Target, a type II toxin-antitoxin system RelE/ParE family toxin from Alphaproteobacteria: MRLRWTPHARADLFRLADFLNEGEPGTGDALLHAMTPVTEQLLAHPRIGPAIGGARIRKWPIAGTPGIFLYMVRDDEILLLRLVPNRSDWQSLL

Starting antibody Fv: VH: QVQLVQSGAEVKKPGASVKVSCKASGYTITNGYIHWVRQAPGQGLEWMGYIDPFYDTIKYNEKFKGKATMTSDTSASTAYMELSSLRSDDTAVYYCARSSFYNHYFKYWGQGTTVTVSS VL: DIVMTQSPSTLSASVGDRVTITCKASQSVSKFLAWYQQKPGKAPKLLISDASSLQSGVPSRFSGSGSGTEFTLTISSLQPDDFATYFCQQGYSTPLTFGQGTKLEIK

Structure prediction before any mutation:
Amino acid sequence: MRLRWTPHARADLFRLADFLNEGEPGTGDALLHAMTPVTEQLLAHPRIGPAIGGARIRKWPIAGTPGIFLYMVRDDEILLLRLVPNRSDWQSLL
Amino acid sequence: QVQLVQSGAEVKKPGASVKVSCKASGYTITNGYIHWVRQAPGQGLEWMGYIDPFYDTIKYNEKFKGKATMTSDTSASTAYMELSSLRSDDTAVYYCARSSFYNHYFKYWGQGTTVTVSS
Amino acid sequence: DIVMTQSPSTLSASVGDRVTITCKASQSVSKFLAWYQQKPGKAPKLLISDASSLQSGVPSRFSGSGSGTEFTLTISSLQPDDFATYFCQQGYSTPLTFGQGTKLEIK
Repeated sequence: MRLRWTPHARADLFRLADFLNEGEPGTGDALLHAMTPVTEQLLAHPRIGPAIGGARIRKWPIAGTPGIFLYMVRDDEILLLRLVPNRSDWQSLL
Repeated sequence: QVQLVQSGAEVKKPGASVKVSCKASGYTITNGYIHWVRQAPGQGLEWMGYIDPFYDTIKYNEKFKGKATMTSDTSASTAYMELSSLRSDDTAVYYCARSSFYNHYFKYWGQGTTVTVSS
Repeated sequence: DIVMTQSPSTLSASVGDRVTITCKASQSVSKFLAWYQQKPGKAPKLLISDASSLQSGVPSRFSGSGSGTEFTLTISSLQPDDFATYFCQQGYSTPLTFGQGTKLEIK
């Protein structure tokens, strides 16, 4: 099982890191440094996030942040599509 | 110090259009949403939509689709809202406001732009 | 659309009074509720975010509480500077919506 980031998901991660750093300096940088442990739970349990609508896209929150991964489970791959706010209608962001 | 400065008051006739500007300073304009909020005389606040200057994408309140067009020019650190086919009930104060991408609260507001539509 | 209903529409009070303004959402907005103060001719000023988080520079006599569908703004001891119109706003989902406002008047 491998984890892949779309270009859009990477940009979303840096936006989350910038937001966290504005709130308290260094917290976004710490998240970027610790991203591997954060994603290992998805690799261990690919279907842990509940499915959305048609069951192709799943969501999984990033603990301690307002961010939610939107992802797909494919054969031997988790594809990270977006990282979205936990309080908005993120279907309009797709 | 974050600041949003809007263009001046406008008086228009029905059927005309108007473009309001919102110049951002004290932060990089791509580091937050720019929202537009209207307030008709003696009335409450009404959210019109936002632009995401980082992705150059827009979320409109459905009520204002076709009426409002939101754009940004990141090189000028400026967001714009154009109102088309103006009617007398478009008379209001129009505010721009900034939020982060992760909460939809408005700590920073422009001073407002009064648009008056009269025949 | 989530409808935000404030009560009362107008509130008359004296300096030193304790006042409470309520805001009801037509469906749960979790904790994602803000309060604003607006004076004539001015843009709204954010007082409280996330139902109860007081903004920097806002006097401690302002407090907010609630979650889900019911929220309150409390001013523990009114000061002359507090006579204004107050709005709640849900930040849970778009379209973002405001309450109709509560005008707090001297008397």

The site spanned a target helix from P7 to E22, the strand from R82 to P85, the loop residue P66 and the C-terminal stretch from R87 to L94. In the starting model, heavy D52 formed a salt bridge with target R15, and heavy F54, Y55 and F101 gathered around the same arginine. Heavy Y102 lay against a hydrophobic patch of target L16, F19, P66 and P85, while light F32 and D50 met target R87.

Numbering is sequential along each chain and follows no antibody scheme. Nothing was measured in a lab: the structures were computed, and each effect was judged from how a prediction rated the interface.

Candidate 1 carried heavy G32Y + F54L + I58T, and predicted affinity increased over the start. In CDR-H1, glycine had made no lasting contact, whereas tyrosine rested on target D18 and hydrogen-bonded to E22. Its neighbours heavy T30 and N31 also engaged the helix. In CDR-H2, leucine covered target A11 and R15 as phenylalanine had, and position 58 stayed out of the interface. Some contacts disappeared, including the salt bridge from light D50 to target R87. The new tyrosine seemed the likeliest source of the gain, though it was not tested alone. This design became the current lead.

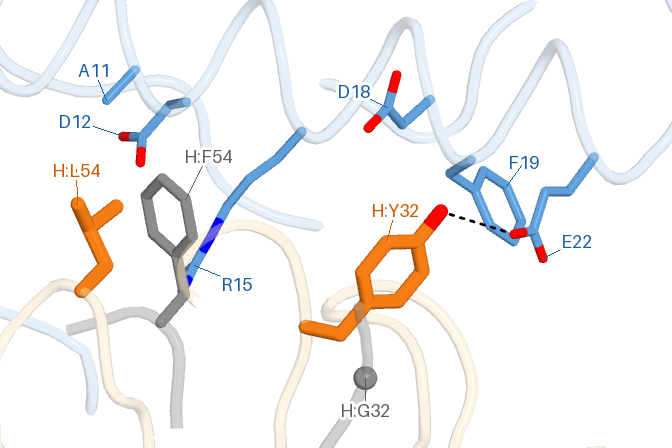
Heavy G32Y and F54L beside target A11, R15, D18 and E22, with old side chains in gray, new ones in orange and target residues in blue. These views use one predicted model apiece and draw its polar contacts as dashes; the discussion ignores those that don't recur across predictions.

Candidate 2, heavy N31Q + Y55Q + Y102F, came out far behind the current lead in the prediction. Heavy N31 had hydrogen-bonded to target D18, heavy Y55 had bonded to target D12 and the H8 backbone, and heavy Y102 had covered the hydrophobic patch. The variant could not be placed reliably, so the damage could not be traced to any one of the three altered loops.

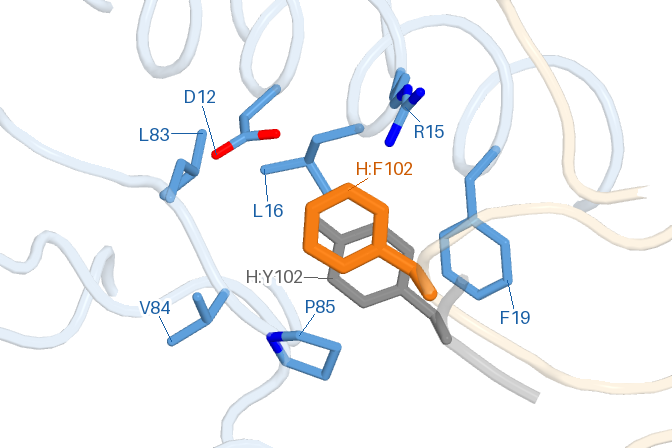
Heavy Y102F among target D12, R15, L16, F19 and L83 to P85.

For candidate 3, heavy T30N with light G91Y + Y92L, the predicted effect was negative. Heavy position 30 and light position 92 kept their hydrogen bonds to target R15 and R87, respectively. Those bonds used the binder's backbone, so they could survive a change of side chain. Light position 91 in CDR-L3, however, lost its backbone bond to target R87, and the tyrosine only grazed that residue. A bulky ring may have fitted poorly where glycine had been, although CDR-H3 picked up bonds to the same arginine.

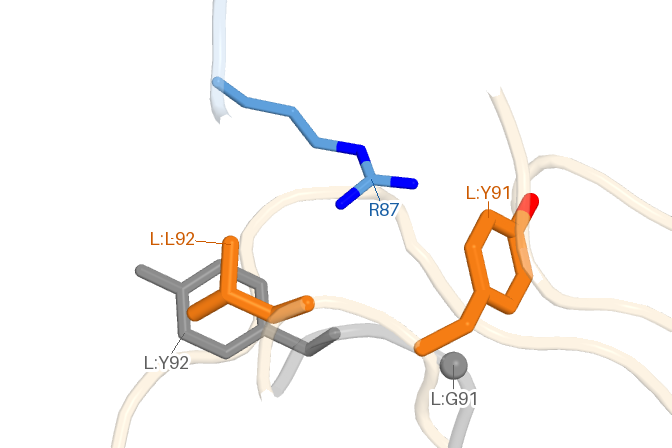
Light G91Y and Y92L next to target R87.

Candidate 4 combined heavy Y32G + Y102F and was predicted to bind more weakly. The return to glycine removed that position's contacts with target D18 and E22. Phenylalanine in CDR-H3 kept all the packing of the tyrosine it replaced and also reached target L83. The visible losses therefore pointed to CDR-H1, though a cost from the missing hydroxyl at heavy 102 could not be excluded.

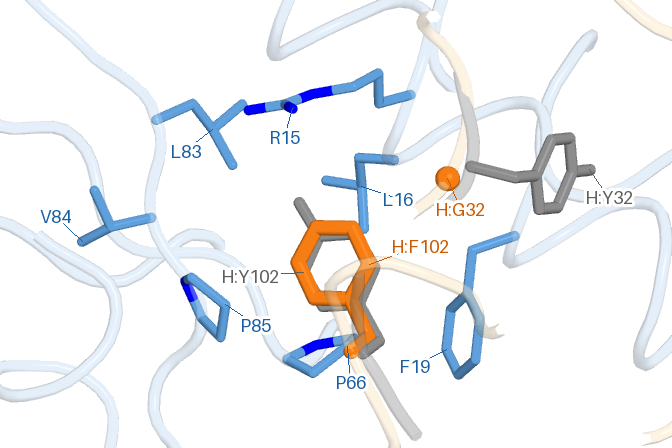
Heavy Y32G and Y102F with target R15, L16, F19, P66 and L83 to P85.

With heavy N31M + R98Y + H104D in candidate 5, the modelled interface deteriorated sharply, and no dependable pose emerged. In the current lead, heavy N31 had bonded to target D18, heavy R98 in CDR-H3 had formed a salt bridge with target E22, and heavy H104 had just brushed target R87. Removing a positive charge and adding a negative one plausibly made the binder a poorer match for the acidic end of the helix.

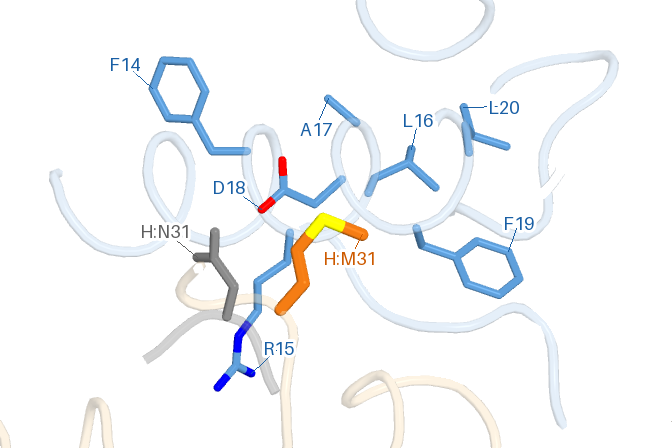
Heavy N31M, overlaid on the lead's pose, near target F14, R15, D18 and F19.

Candidate 6 introduced heavy N31D + D52E, and predicted affinity decreased greatly. Both mutations looked conservative, but aspartate would replace a hydrogen-bond donor with a negative charge beside target D18. Glutamate would keep the charge that paired with target R15 while adding a carbon to its reach, which could upset the salt bridge. With no trustworthy structure for the variant, both explanations remained inferences.

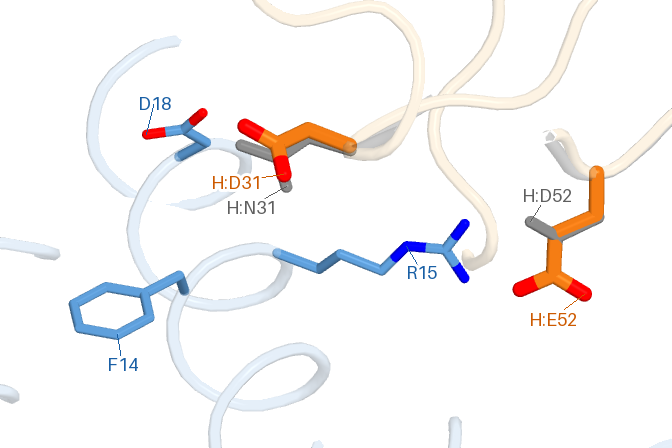
Heavy N31D and D52E, overlaid on the lead's pose, with target F14, R15 and D18.

Candidate 7, heavy Y32N + F101W, came out behind in the prediction. Heavy F101 had touched target R15 and P85, and the larger tryptophan spread across the hydrophobic patch and bonded to the target L83 backbone. Meanwhile, the short asparagine scarcely reached target R15 and D18 and made no bond to E22, and heavy N31 lost its hold on the helix. Extra contacts in one loop apparently did not make up for losses in another.

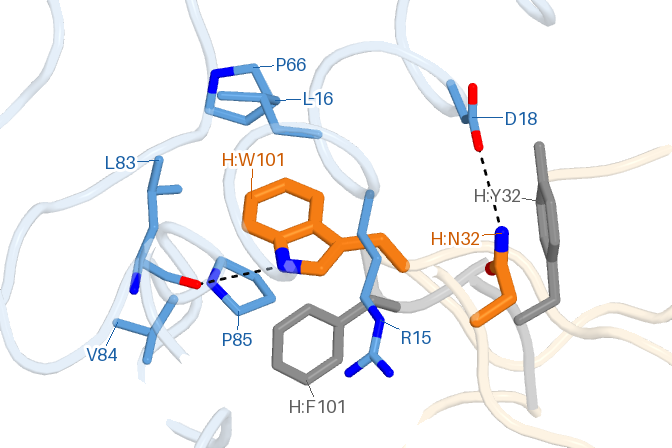
Heavy Y32N and F101W against target R15, L16, D18, P66 and L83 to P85.

The predicted effect of heavy Y55L + N103L, candidate 8, was strongly negative. Heavy Y55 had leaned on target H8 and R82 and hydrogen-bonded to D12 and the H8 backbone, while heavy N103 had rested on target F19. A leucine side chain cannot hydrogen-bond, so it probably suited the polar surroundings of heavy 55 badly. The pose was too uncertain to separate the two mutations.

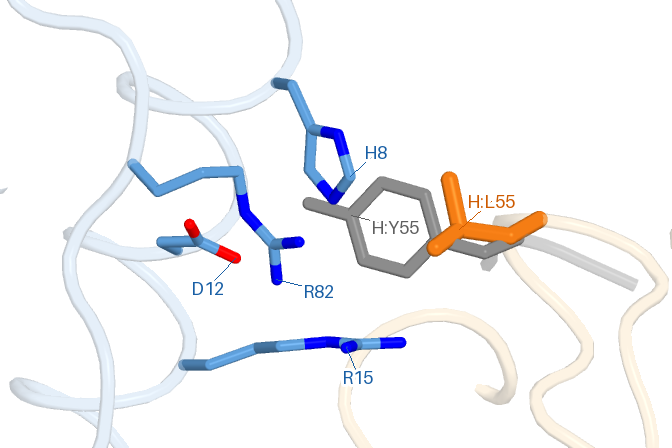
Heavy Y55L beside target H8, D12, R15 and R82.

Candidate 9 joined heavy N31R + Y102L to light Y92P and was predicted to bind more weakly than the current lead. Arginine found reasonable partners, lying against target F14 and forming a salt bridge with D18. Leucine, though, covered less of the site than tyrosine had, losing target R15 and L16. Proline touched target R87, but the backbone bonds to it from light 91 and 92 were both gone, perhaps because proline constrained the loop. These losses may have masked any benefit from the salt bridge.

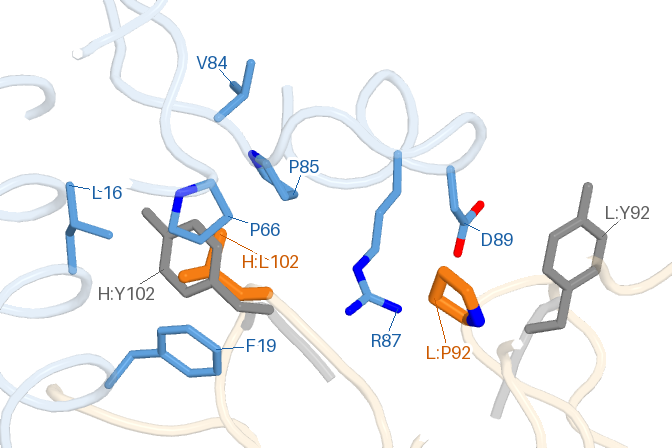
Heavy Y102L and light Y92P with target L16, F19, P66, P85 and R87.

In candidate 10, heavy Y32K + D52Y with light Y92D, the modelled interface deteriorated severely. The mutations removed the tyrosine that bonded to target E22 and the carboxylate that paired with target R15, and put a charge where the light backbone had met target R87. No credible arrangement of the complex was found, but losing the salt bridge to a bulky neutral ring was a likely contributor.

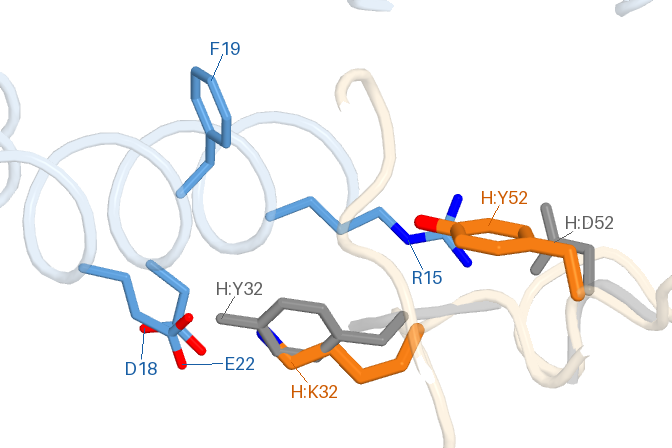
Heavy Y32K and D52Y, overlaid on the lead's pose, near target R15, D18, F19 and E22.

Candidate 11, heavy N31Y + N103S, came out ahead in the prediction. Tyrosine gave up the asparagine's hydrogen bond to target D18 and instead lay across F14, R15 and D18, suggesting that broad packing on this face of the helix could replace a polar contact. Serine stayed against target F19, as asparagine had. Elsewhere, heavy Y102 exchanged target P66 for V84, and the light Y92 backbone gained a bond to target S92. Both mutations were carried forward in the current lead.

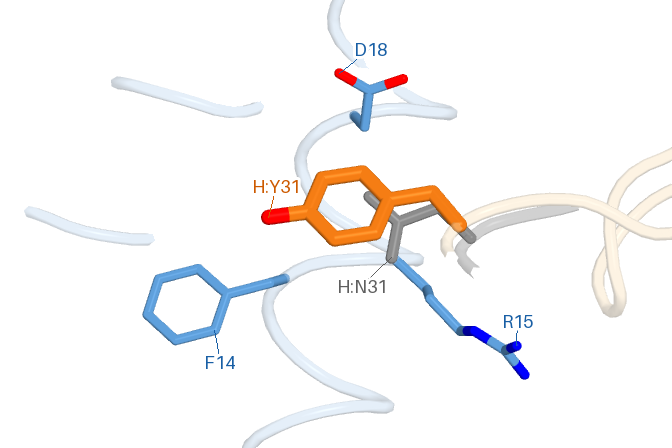
Heavy N31Y against target F14, R15 and D18.

Heavy Y32G + Y33A + L54F made up candidate 12, for which predicted affinity decreased steeply. In the current lead, heavy Y32 had hydrogen-bonded to both target D18 and E22, heavy Y33 had only skimmed target R15 and L94, and heavy L54 had rested on target R15. The variant had no reliable placement. Stripping two adjacent rings from CDR-H1 may have cost the loop its shape as well as its bonds.

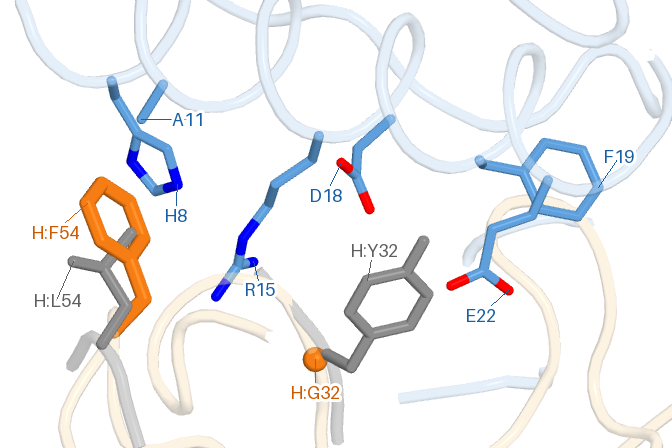
Heavy Y32G and L54F, overlaid on the lead's pose, with target A11, R15, D18 and E22.

Candidate 13 paired heavy Y32G with light F32W and was predicted to bind much more weakly. In CDR-L1, tryptophan sat against target R87 just as phenylalanine had. The heavy-chain glycine lost the bonds to target D18 and E22, and heavy F101 and Y102 also lost contacts, although CDR-H2 gained some. The missing tyrosine was the more evident cause.

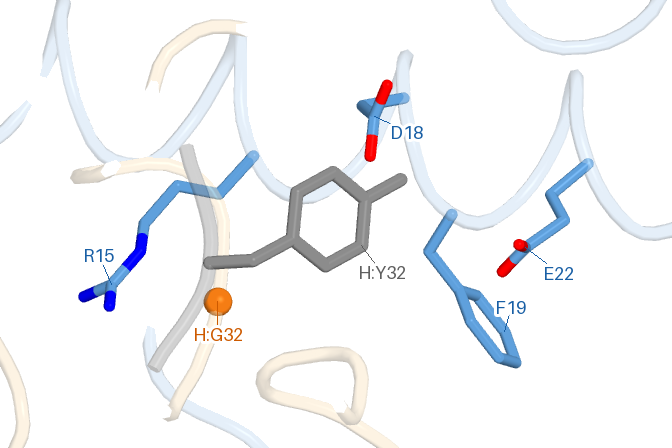
Heavy Y32G beside target R15, D18, F19 and E22.

For candidate 14, heavy Y32G + L54F with light S93N, the predicted effect was strongly negative. Glycine again left target D18 and E22 without the tyrosine's bonds, and the binder shifted on the target. Heavy 54 moved from target R15 to A11, and heavy Y31 also let go of that arginine. Light 93 traded packing on target S92 for a hydrogen bond to S88. The shift was consistent with heavy Y32 acting as an anchor, though the other mutations could have contributed.

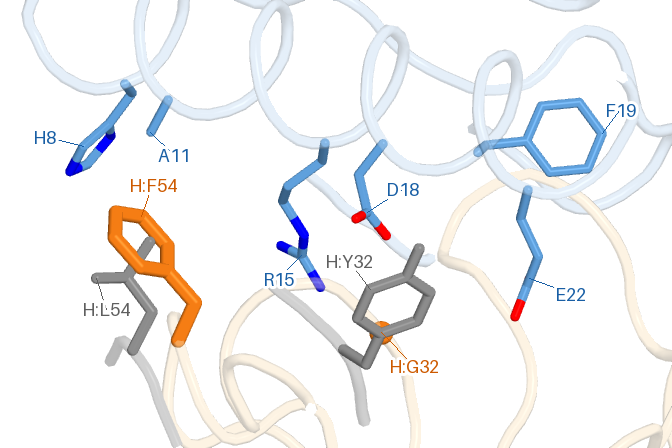
Heavy Y32G and L54F along target H8, A11, R15, D18 and E22.

Candidate 15 carried light F32Y + Y92S and was predicted to bind more tightly. Light 32 kept an aromatic ring against target R87. Serine preserved the backbone bonds to target R87 and S92 while dropping the tyrosine's contacts with target D89, and heavy F101 gained packing on target W90. The large side chain at light 92 thus appeared dispensable, but the contacts did not clearly explain the gain. This became the current lead.

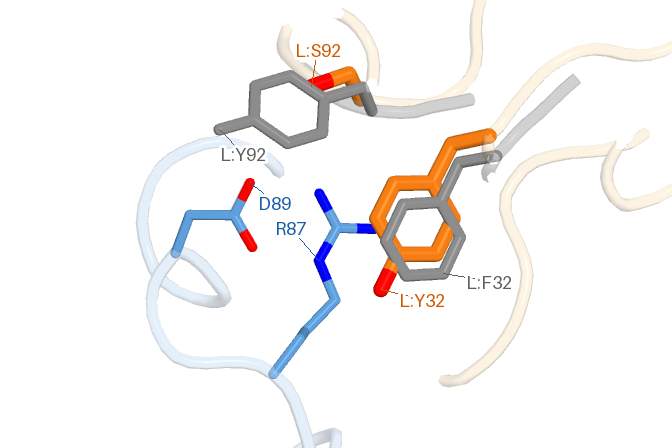
Light F32Y and Y92S next to target R87 and D89.

With heavy F101W + Y102K and light Y32Q, candidate 16 came out far behind in the prediction. Heavy F101 had nestled against target V84, P85, W90 and L94. Heavy Y102 had lain between helix and strand, bonding to the backbones of target D12 and L83, and light Y32 had covered target R87. Burying lysine in a largely hydrophobic site was probably costly, although the pose was too doubtful to show it.

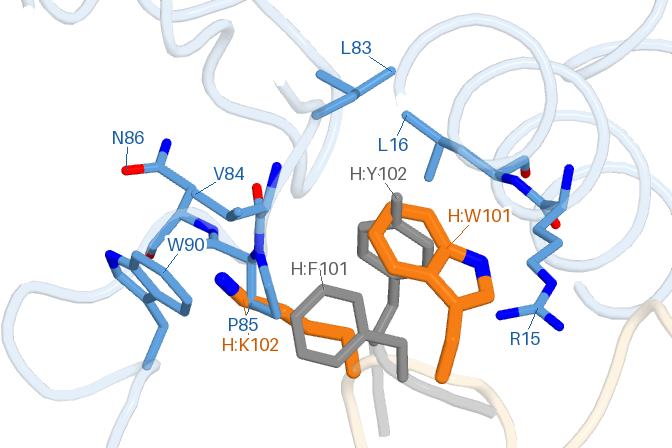
Heavy F101W and Y102K, overlaid on the lead's pose, among target R15, L16, L83 to P85 and W90.

Candidate 17 brought in heavy F101R + Y102F + S103N, and the modelled interface deteriorated greatly. Arginine formed a salt bridge with target D12, but it abandoned the phenylalanine's hydrophobic partners and came close to the like charges of target R15 and R82. At heavy 102, phenylalanine still covered the patch but lacked the hydroxyl for the bonds to the target backbone. Heavy 103 remained on target F19. Repulsion, lost packing and lost hydrogen bonds probably outweighed the new salt bridge.

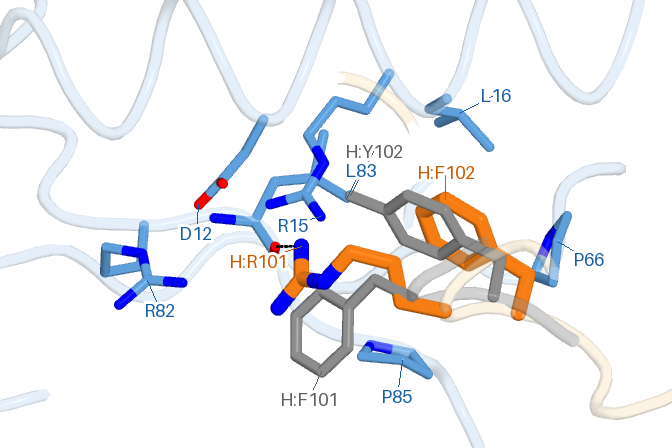
Heavy F101R and Y102F with target D12, R15, L16, R82, L83 and P85.

The best design overall was candidate 15, which came out far ahead of the start in the prediction and had a confidently modelled interface. It carried heavy N31Y + G32Y + F54L + I58T + N103S and light F32Y + Y92S.

Final sequence: VH: QVQLVQSGAEVKKPGASVKVSCKASGYTITYYYIHWVRQAPGQGLEWMGYIDPLYDTTKYNEKFKGKATMTSDTSASTAYMELSSLRSDDTAVYYCARSSFYSHYFKYWGQGTTVTVSS VL: DIVMTQSPSTLSASVGDRVTITCKASQSVSKYLAWYQQKPGKAPKLLISDASSLQSGVPSRFSGSGSGTEFTLTISSLQPDDFATYFCQQGSSTPLTFGQGTKLEIK

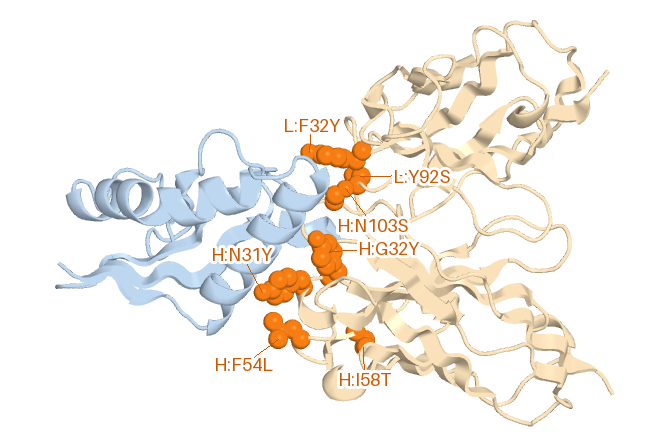
The whole final complex, with the target in pale blue, the binder in pale orange and side chains that differ from the start as orange spheres.

Because mutations always came in groups, the preferences at single positions remained inferences. Along the target helix, the predictions favored tyrosine at heavy 31, lying over target F14, R15 and D18, and tyrosine at heavy 32, bonding to target D18 and E22. Every candidate that replaced heavy Y32 fell behind. They also favored keeping the charge pairs of heavy D52 with target R15 and heavy R98 with target E22, along with leucine at heavy 54 and tyrosine at heavy 55.

At the centre, the predictions favored two aromatic residues: heavy F101 against target V84, P85, W90 and L94, and heavy Y102 on target L16, F19 and the strand, with its hydroxyl reaching the target backbone. Around target R87 and S92, they favored an aromatic ring at light 32 and a CDR-L3 backbone free to hydrogen-bond, with glycine at light 91 and a side chain as small as serine sufficient at light 92.

The changes to avoid, by the same predictions, were charged residues at heavy 101 or 102, an acid facing target D18, disruption of either salt bridge, removal of the hydrogen-bonding tyrosines in the heavy chain, and bulk at light 91 or proline at light 92.